User: The target is a DUF664 domain-containing protein from Paenibacillus.

Target sequence: MKTTHHALEMIRFHKWANLTMIQHVKELPAEMYRREVISSFPTLAEGLAHIYKVDRTWFMIMQGTGMADAMNETGSLQTDMRDLSLADLESAFEALSDDIYDFLVRQDDLDAILTLDNPYAGIRDVKLSELALQIVNHGTYHRGNLSAMLRQMGHASVMTELALYWYVK

Starting minibinder: MPDLSPDDREALEHFRFEADMMAGAGDDVNFSIALVQFHLQTADGEIRAKLEALLRILREVRADEERRRRQ

A model of the two together, with the target as the first chain:
Amino acid sequence: MKTTHHALEMIRFHKWANLTMIQHVKELPAEMYRREVISSFPTLAEGLAHIYKVDRTWFMIMQGTGMADAMNETGSLQTDMRDLSLADLESAFEALSDDIYDFLVRQDDLDAILTLDNPYAGIRDVKLSELALQIVNHGTYHRGNLSAMLRQMGHASVMTELALYWYVK
Amino acid sequence: MPDLSPDDREALEHFRFEADMMAGAGDDVNFSIALVQFHLQTADGEIRAKLEALLRILREVRADEERRRRQ
């Protein structure tokens, strides 16, 4: 009898959704990736880089890095990822998503408690699975921003909803 | 920009980072103010005092930014 924790399936969805968005952007005229718009992010590159930085930051916290240290270590990451080619960013997303999944699948208990120390909101105990779902939720939020930006640029958006993932997984 | 103590600078940078982590809004002082106000709903003791002090700083930063835009 095979059991799969919902957080693992949601991390698979998150990978699919990000790569689907990136593939769509690769099909646009090349200048669109860095074209400036007045929106949640100044460019598509910035928005995608932001998703990557936040995924990496939460992944460090999942692995035991303190919140303040993770902030310091990823402070320049969004700029670095923004400056990559789209192809290199795609490869970076694939690698990060696989690393997160591999880490989670090796855990004995995905509902194990991590203690988060936010000096301005206090100490909170969260499940490892809840951090995974935060990664997924944050990505979904910003893919909504990216979809609006695509429409502002005069391009079709792409569907990255969880319900669509059910048909392709 | 006000002359900030080291603790106040650290608090400001934390909330800019948190705003950025949530919504890519690290350069949006209104988002940072809203985030501090959200945490104040449940804060007490020393954490509440820190947040109240930070809220005053953020409001001054916002006022300063508004003055610079009108110049």

All structures and binding outcomes here are computed, not measured.

The first variant is Asp7Leu+Glu18Pro, in the binder's first helix. Asp7 has no steady target contact, while Glu18 hydrogen-bonds to target Asn118. Is it a stronger or weaker binder than the starting design?

Model: Far weaker in the prediction, with no reliable pose. Proline cannot make that side-chain bond and probably disrupts the helix, though the two edits are not separated.

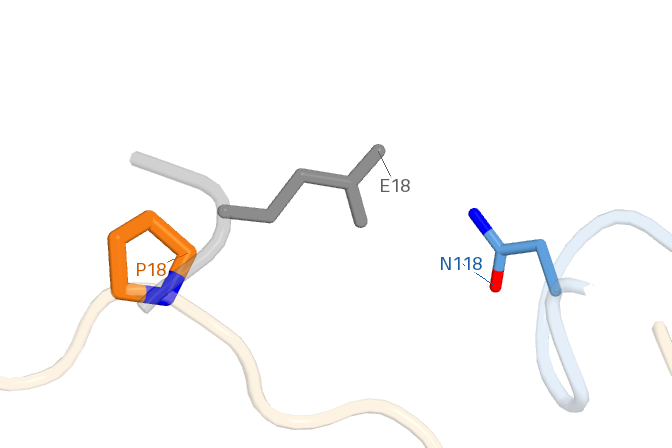
Glu18Pro is overlaid on the earlier pose, with the old side chain gray, the new one orange and target Asn118 blue. Dashes in these pictures mark polar contacts in a single prediction; a bond that most other predictions lack is treated as absent in the text.

User: In the binder, Glu13 grazes target Met71, and third-helix Leu51 rests against target Tyr120. Does Glu13Arg+Leu51Phe push affinity up or down?

Model: Predicted affinity goes down, and the binder's placement becomes uncertain. The larger ring may crowd target Tyr120, or the charge reversal may be responsible.

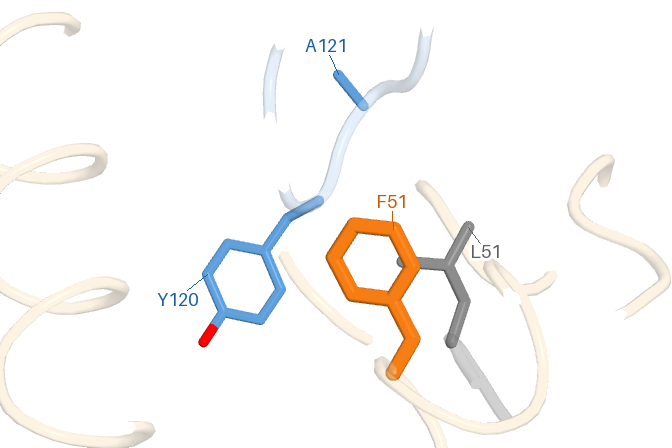
Leu51Phe is shown beside target Tyr120 and Ala121.

User: Binder Asp20 forms a salt bridge with target Lys53 and a backbone hydrogen bond with target His50. Second-helix His39 touches target Ala121. Does Asp20Trp+His39Ser strengthen binding?

Model: No, modelled binding gets weaker, and no dependable pose emerges. Losing the charge pair is a plausible cause, although shrinking residue 39 could contribute.

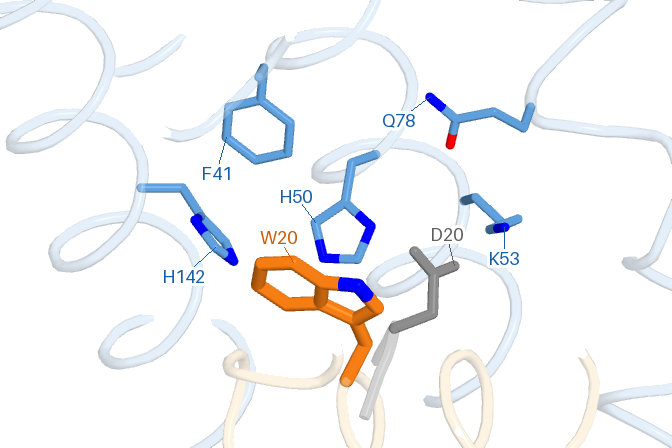
Asp20Trp appears among target Phe41, His50, Lys53, Gln78 and His142.

User: Phe15Tyr changes a first-helix ring lying against target Tyr120. Is this variant stronger or weaker?

Model: It is predicted to be stronger and becomes the current lead. Tyr15 keeps the aromatic packing on target Tyr120; the contacts do not reveal why the added hydroxyl helps.

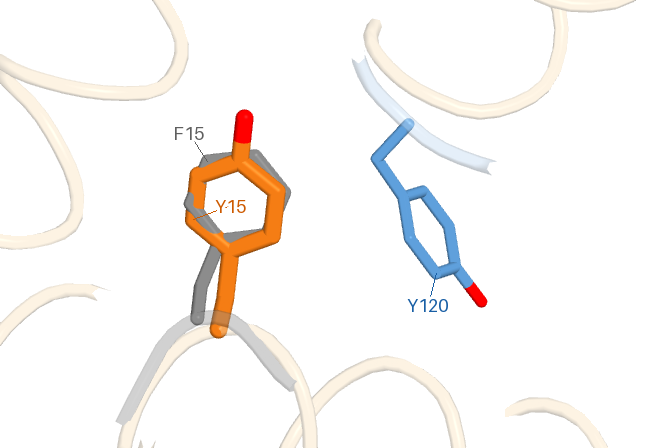
Phe15Tyr is shown with target Tyr120.

User: Ala23, in the loop after the binder's first helix, touches target Tyr141 in the starting design. Does Ala23Arg move affinity up or down?

Model: Sharply down, by the computation. With no trustworthy pose, there are no contacts to explain why arginine fares poorly in this sequence.

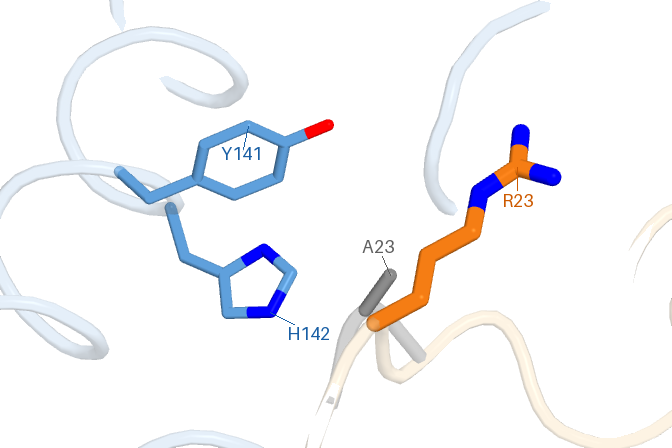
Ala23Arg is drawn with target Tyr141 and His142.

User: Glu18Tyr replaces the binder's hydrogen-bond partner for target Asn118. Does it strengthen binding?

Model: Yes, predicted binding strengthens, so it joins Phe15Tyr in the current lead. Tyr18 still hydrogen-bonds to target Asn118 and also packs against it, Met71 and Tyr120. Tyrosine probably suits this partly greasy patch by offering both a ring and a polar group. Binder Tyr15 gains a backbone hydrogen bond with target Tyr120, while binder Ala11 and His14 lose packing there.

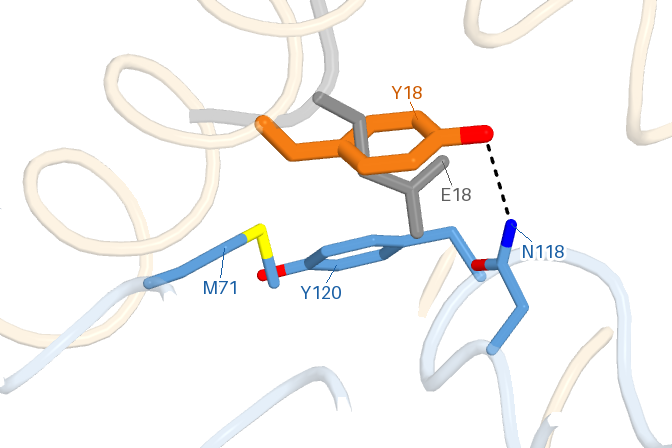
Glu18Tyr appears with target Met71, Asn118 and Tyr120.

User: Tyr15Lys+Ile47Gln changes two binder residues that lean on target Tyr120 from the first and third helices. Is it stronger or weaker than the current lead?

Model: Much weaker, as modelled. Lys15 still reaches target Tyr120, but Gln47 has no steady contact. The pose shifts, and binder Tyr18 loses its bond to target Asn118. Together, these flexible polar side chains probably cradle the target's ring less well.

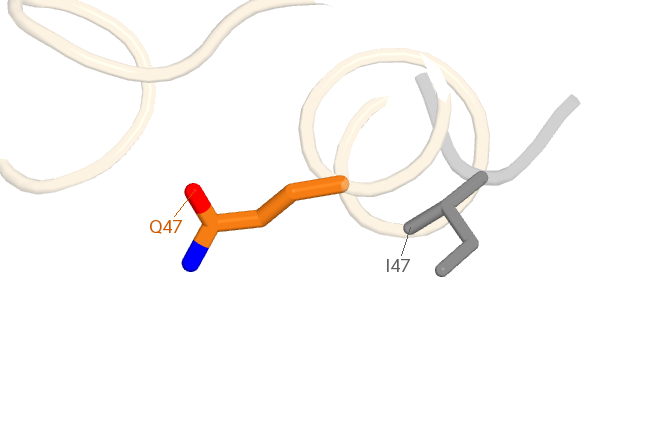
Ile47Gln is shown with the old binder overlaid on the new pose and no target residue close enough to draw.

User: In the current lead, His14 only brushes target Asn72 and Tyr120, and Ala23 only brushes target Tyr141 and His142. Does His14Asp+Ala23Arg push affinity up or down?

Model: Up, in the prediction, and both edits are kept. Asp14 remains peripheral. Arg23 packs against and hydrogen-bonds to target Tyr141, with a backbone bond to target His142, and binder Tyr18 and Met21 gain contact with target Met67. These additions may explain the gain. Since Ala23Arg alone fares badly in the earlier sequence, its effect seems to depend on Asp14, Tyr18 or both.

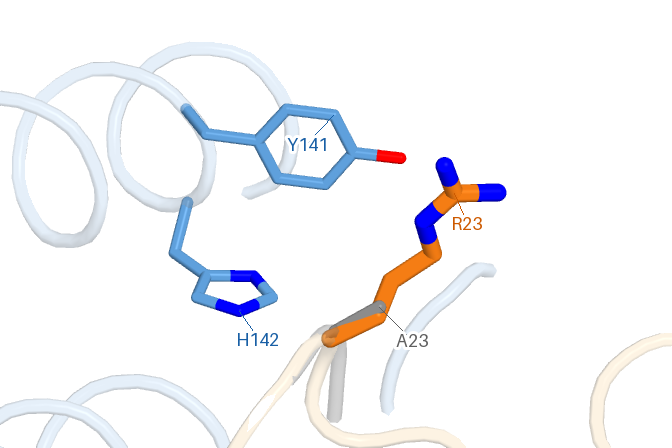
Ala23Arg is shown beside target Tyr141 and His142.

User: Met21, in the binder's first helix, nestles among target Thr57, Trp58, Met67 and Met71. Does Met21Ile strengthen binding?

Model: No, computed binding gets far weaker, with no convincing pose. Hydrophobicity alone seems insufficient: slender, flexible methionine probably fits this pocket in a way that shorter, branched isoleucine cannot.

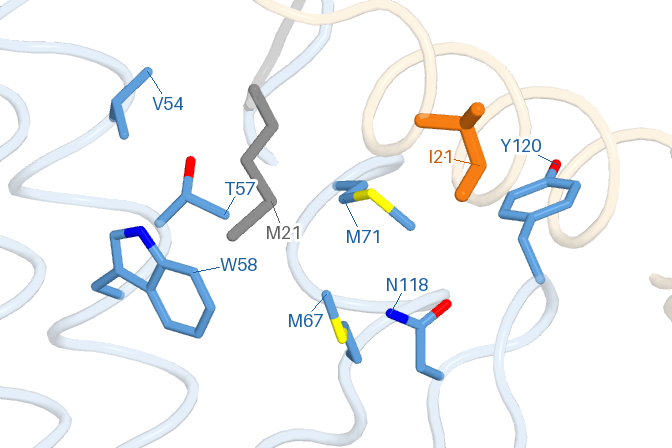
Met21Ile is overlaid on the earlier pose among target residues including Val54, Thr57, Trp58, Met67 and Met71.

User: In the same helix, Phe17 now lies against target Gly75, and Met22 skims target Trp58, Met67 and His138. Is Phe17Ile+Met22Phe stronger or weaker?

Model: Stronger by prediction, so both edits enter the current lead. Ile17 meets target Met71, and Phe22 makes backbone hydrogen bonds with target His138 and His142. Binder Met21 regains a backbone bond to target His138, while binder Asp20 and Arg23 each lose one. The helix end may sit better, but neither edit can be credited alone.

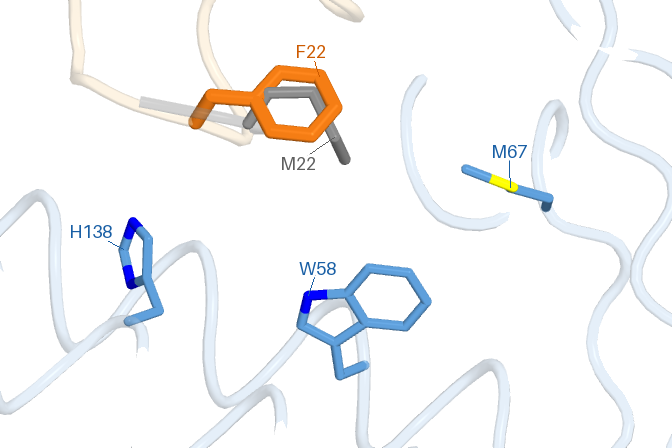
Met22Phe appears with target Trp58, Met67 and His138.

User: Third-helix Leu54 rests on target Tyr120. Does Leu54Lys send affinity up or down?

Model: Predicted affinity drops steeply. Lys54 still touches target Tyr120, but binder Ile47 loses its packing there and binder Tyr15 its backbone bond. A charge is probably unwelcome in this hydrophobic cluster.

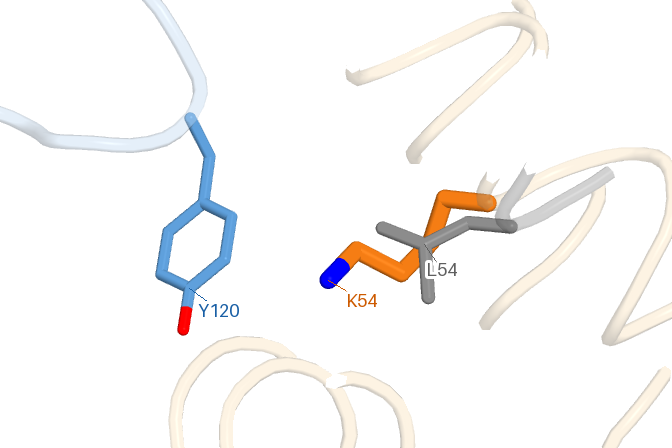
Leu54Lys is drawn beside target Tyr120.

User: Nearby, binder Lys50 lies against target Tyr120 and hydrogen-bonds to the backbone of target Pro119. Does Lys50Val strengthen binding?

Model: No, binding is expected to weaken. Valine keeps the packing but has no amine for that bond, which likely matters. Binder Phe22 also loses its bond to target His138.

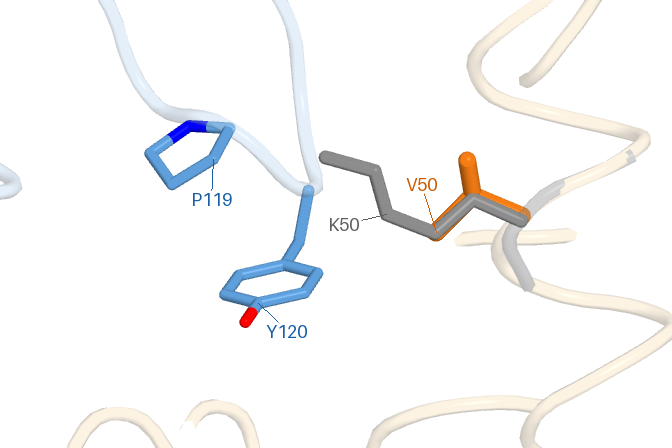
Lys50Val is shown with target Pro119 and Tyr120.

User: Binder Met21 fills the pocket by target Trp58, and both it and Phe22 make backbone bonds to target histidines. Is Met21His+Phe22His stronger or weaker than the current lead?

Model: Weaker, as computed. His21 keeps the pocket contacts, but those backbone bonds disappear, His22 only grazes target His142, and binder Arg23 lets go of target Tyr141. The more polar rings may seat this segment poorly, though their separate effects are unknown.

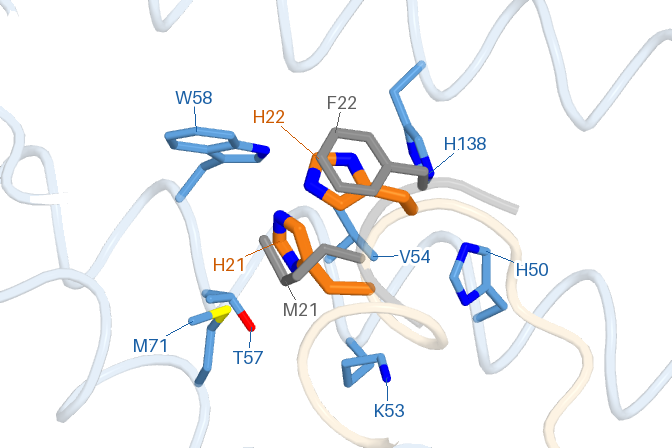
Met21His+Phe22His appears among target residues including Val54, Thr57, Trp58, Met71 and His138.

User: Lys50Ile again replaces the lysine contacting target Pro119 and Tyr120. Does affinity go up or down?

Model: Down, in the model. Ile50 touches target Tyr120 without bonding to Pro119, and binder Phe22 and Arg23 lose hydrogen bonds too. As with valine, packing apparently cannot replace lysine's reach and polar tip.

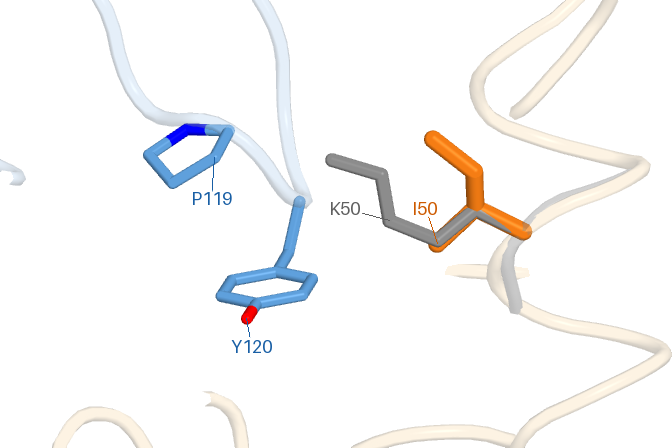
Lys50Ile is drawn with target Pro119 and Tyr120.

User: Binder Arg23 packs against and hydrogen-bonds to target Tyr141. Does Arg23Glu strengthen binding?

Model: No, predicted binding stays about the same, and the current lead keeps arginine. Glutamate makes both kinds of contact, suggesting that they matter more than the sign of the charge.

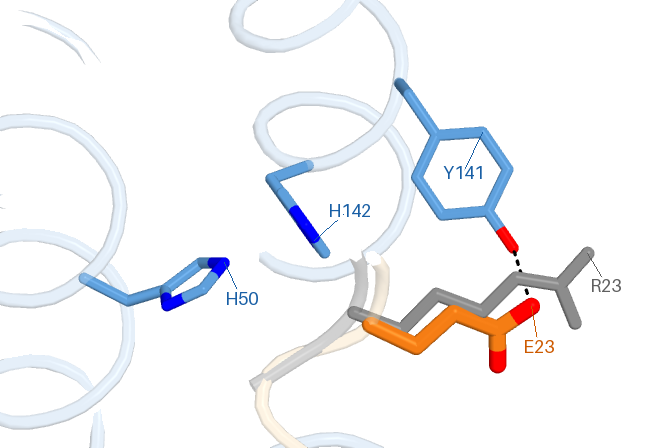
Arg23Glu appears beside target His50, Tyr141 and His142.

User: Binder Tyr18 contacts target Met67, Met71, Asn118 and Tyr120, while binder Lys50 contacts target Pro119 and Tyr120. Is Tyr18Asn+Lys50Arg stronger or weaker?

Model: Far weaker, according to the prediction. Arg50 preserves lysine's contacts. Asn18 still hydrogen-bonds to target Asn118 but stops packing against it and Met67, and binder Met21 and Phe22 lose their backbone bonds. The missing ring is the likelier cause, though the edits are not tried separately.

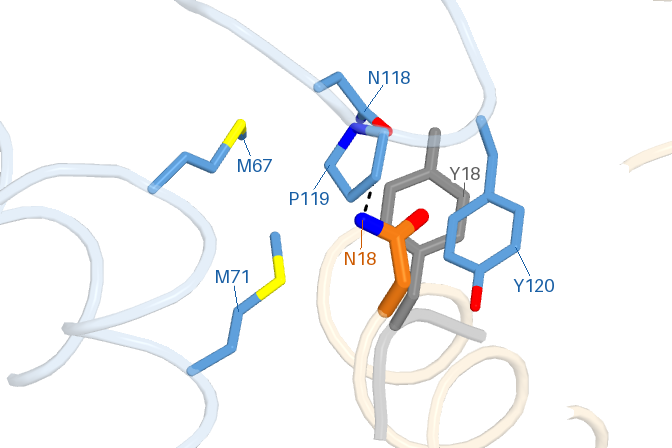
Tyr18Asn is shown among target Met67, Met71, Asn118, Pro119 and Tyr120.

User: Which design is best overall, and what does this target want from a binder?

Model: The best carries His14Asp+Phe15Tyr+Phe17Ile+Glu18Tyr+Met22Phe+Ala23Arg. It is predicted to bind far better than the start, with a confidently modelled interface.

Final sequence: MPDLSPDDREALEDYRIYADMFRGAGDDVNFSIALVQFHLQTADGEIRAKLEALLRILREVRADEERRRRQ

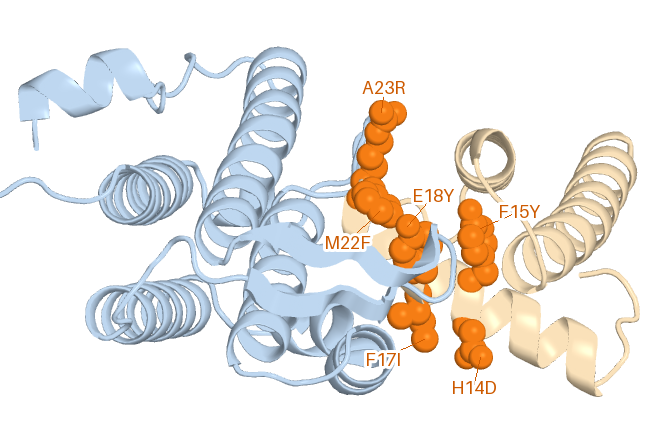
The final complex has the target pale blue, the binder pale orange and the changed side chains as orange spheres.

The predictions favor surrounding target Tyr120 with binder Tyr15 and the hydrophobic Ile47, Leu51 and Leu54, plus a long hydrogen-bond donor, Lys50, reaching the backbone of target Pro119. At binder position 18 they favor tyrosine, which both bonds to target Asn118 and covers the neighboring methionines, and at 21 a flexible methionine for the pocket by target Trp58.

Binder Ile17 and Phe22 are favored as a pair, and Asp20 is probably worth keeping opposite target Lys53. In the final sequence, position 23 accepts arginine or glutamate against target Tyr141.

The predictions argue against isoleucine at binder position 21, lysine at 54 and branched hydrophobic residues at 50. Less certainly, because the evidence comes from paired edits, they disfavor proline or asparagine at 18, lysine at 15 with glutamine at 47, and histidines at 21 and 22.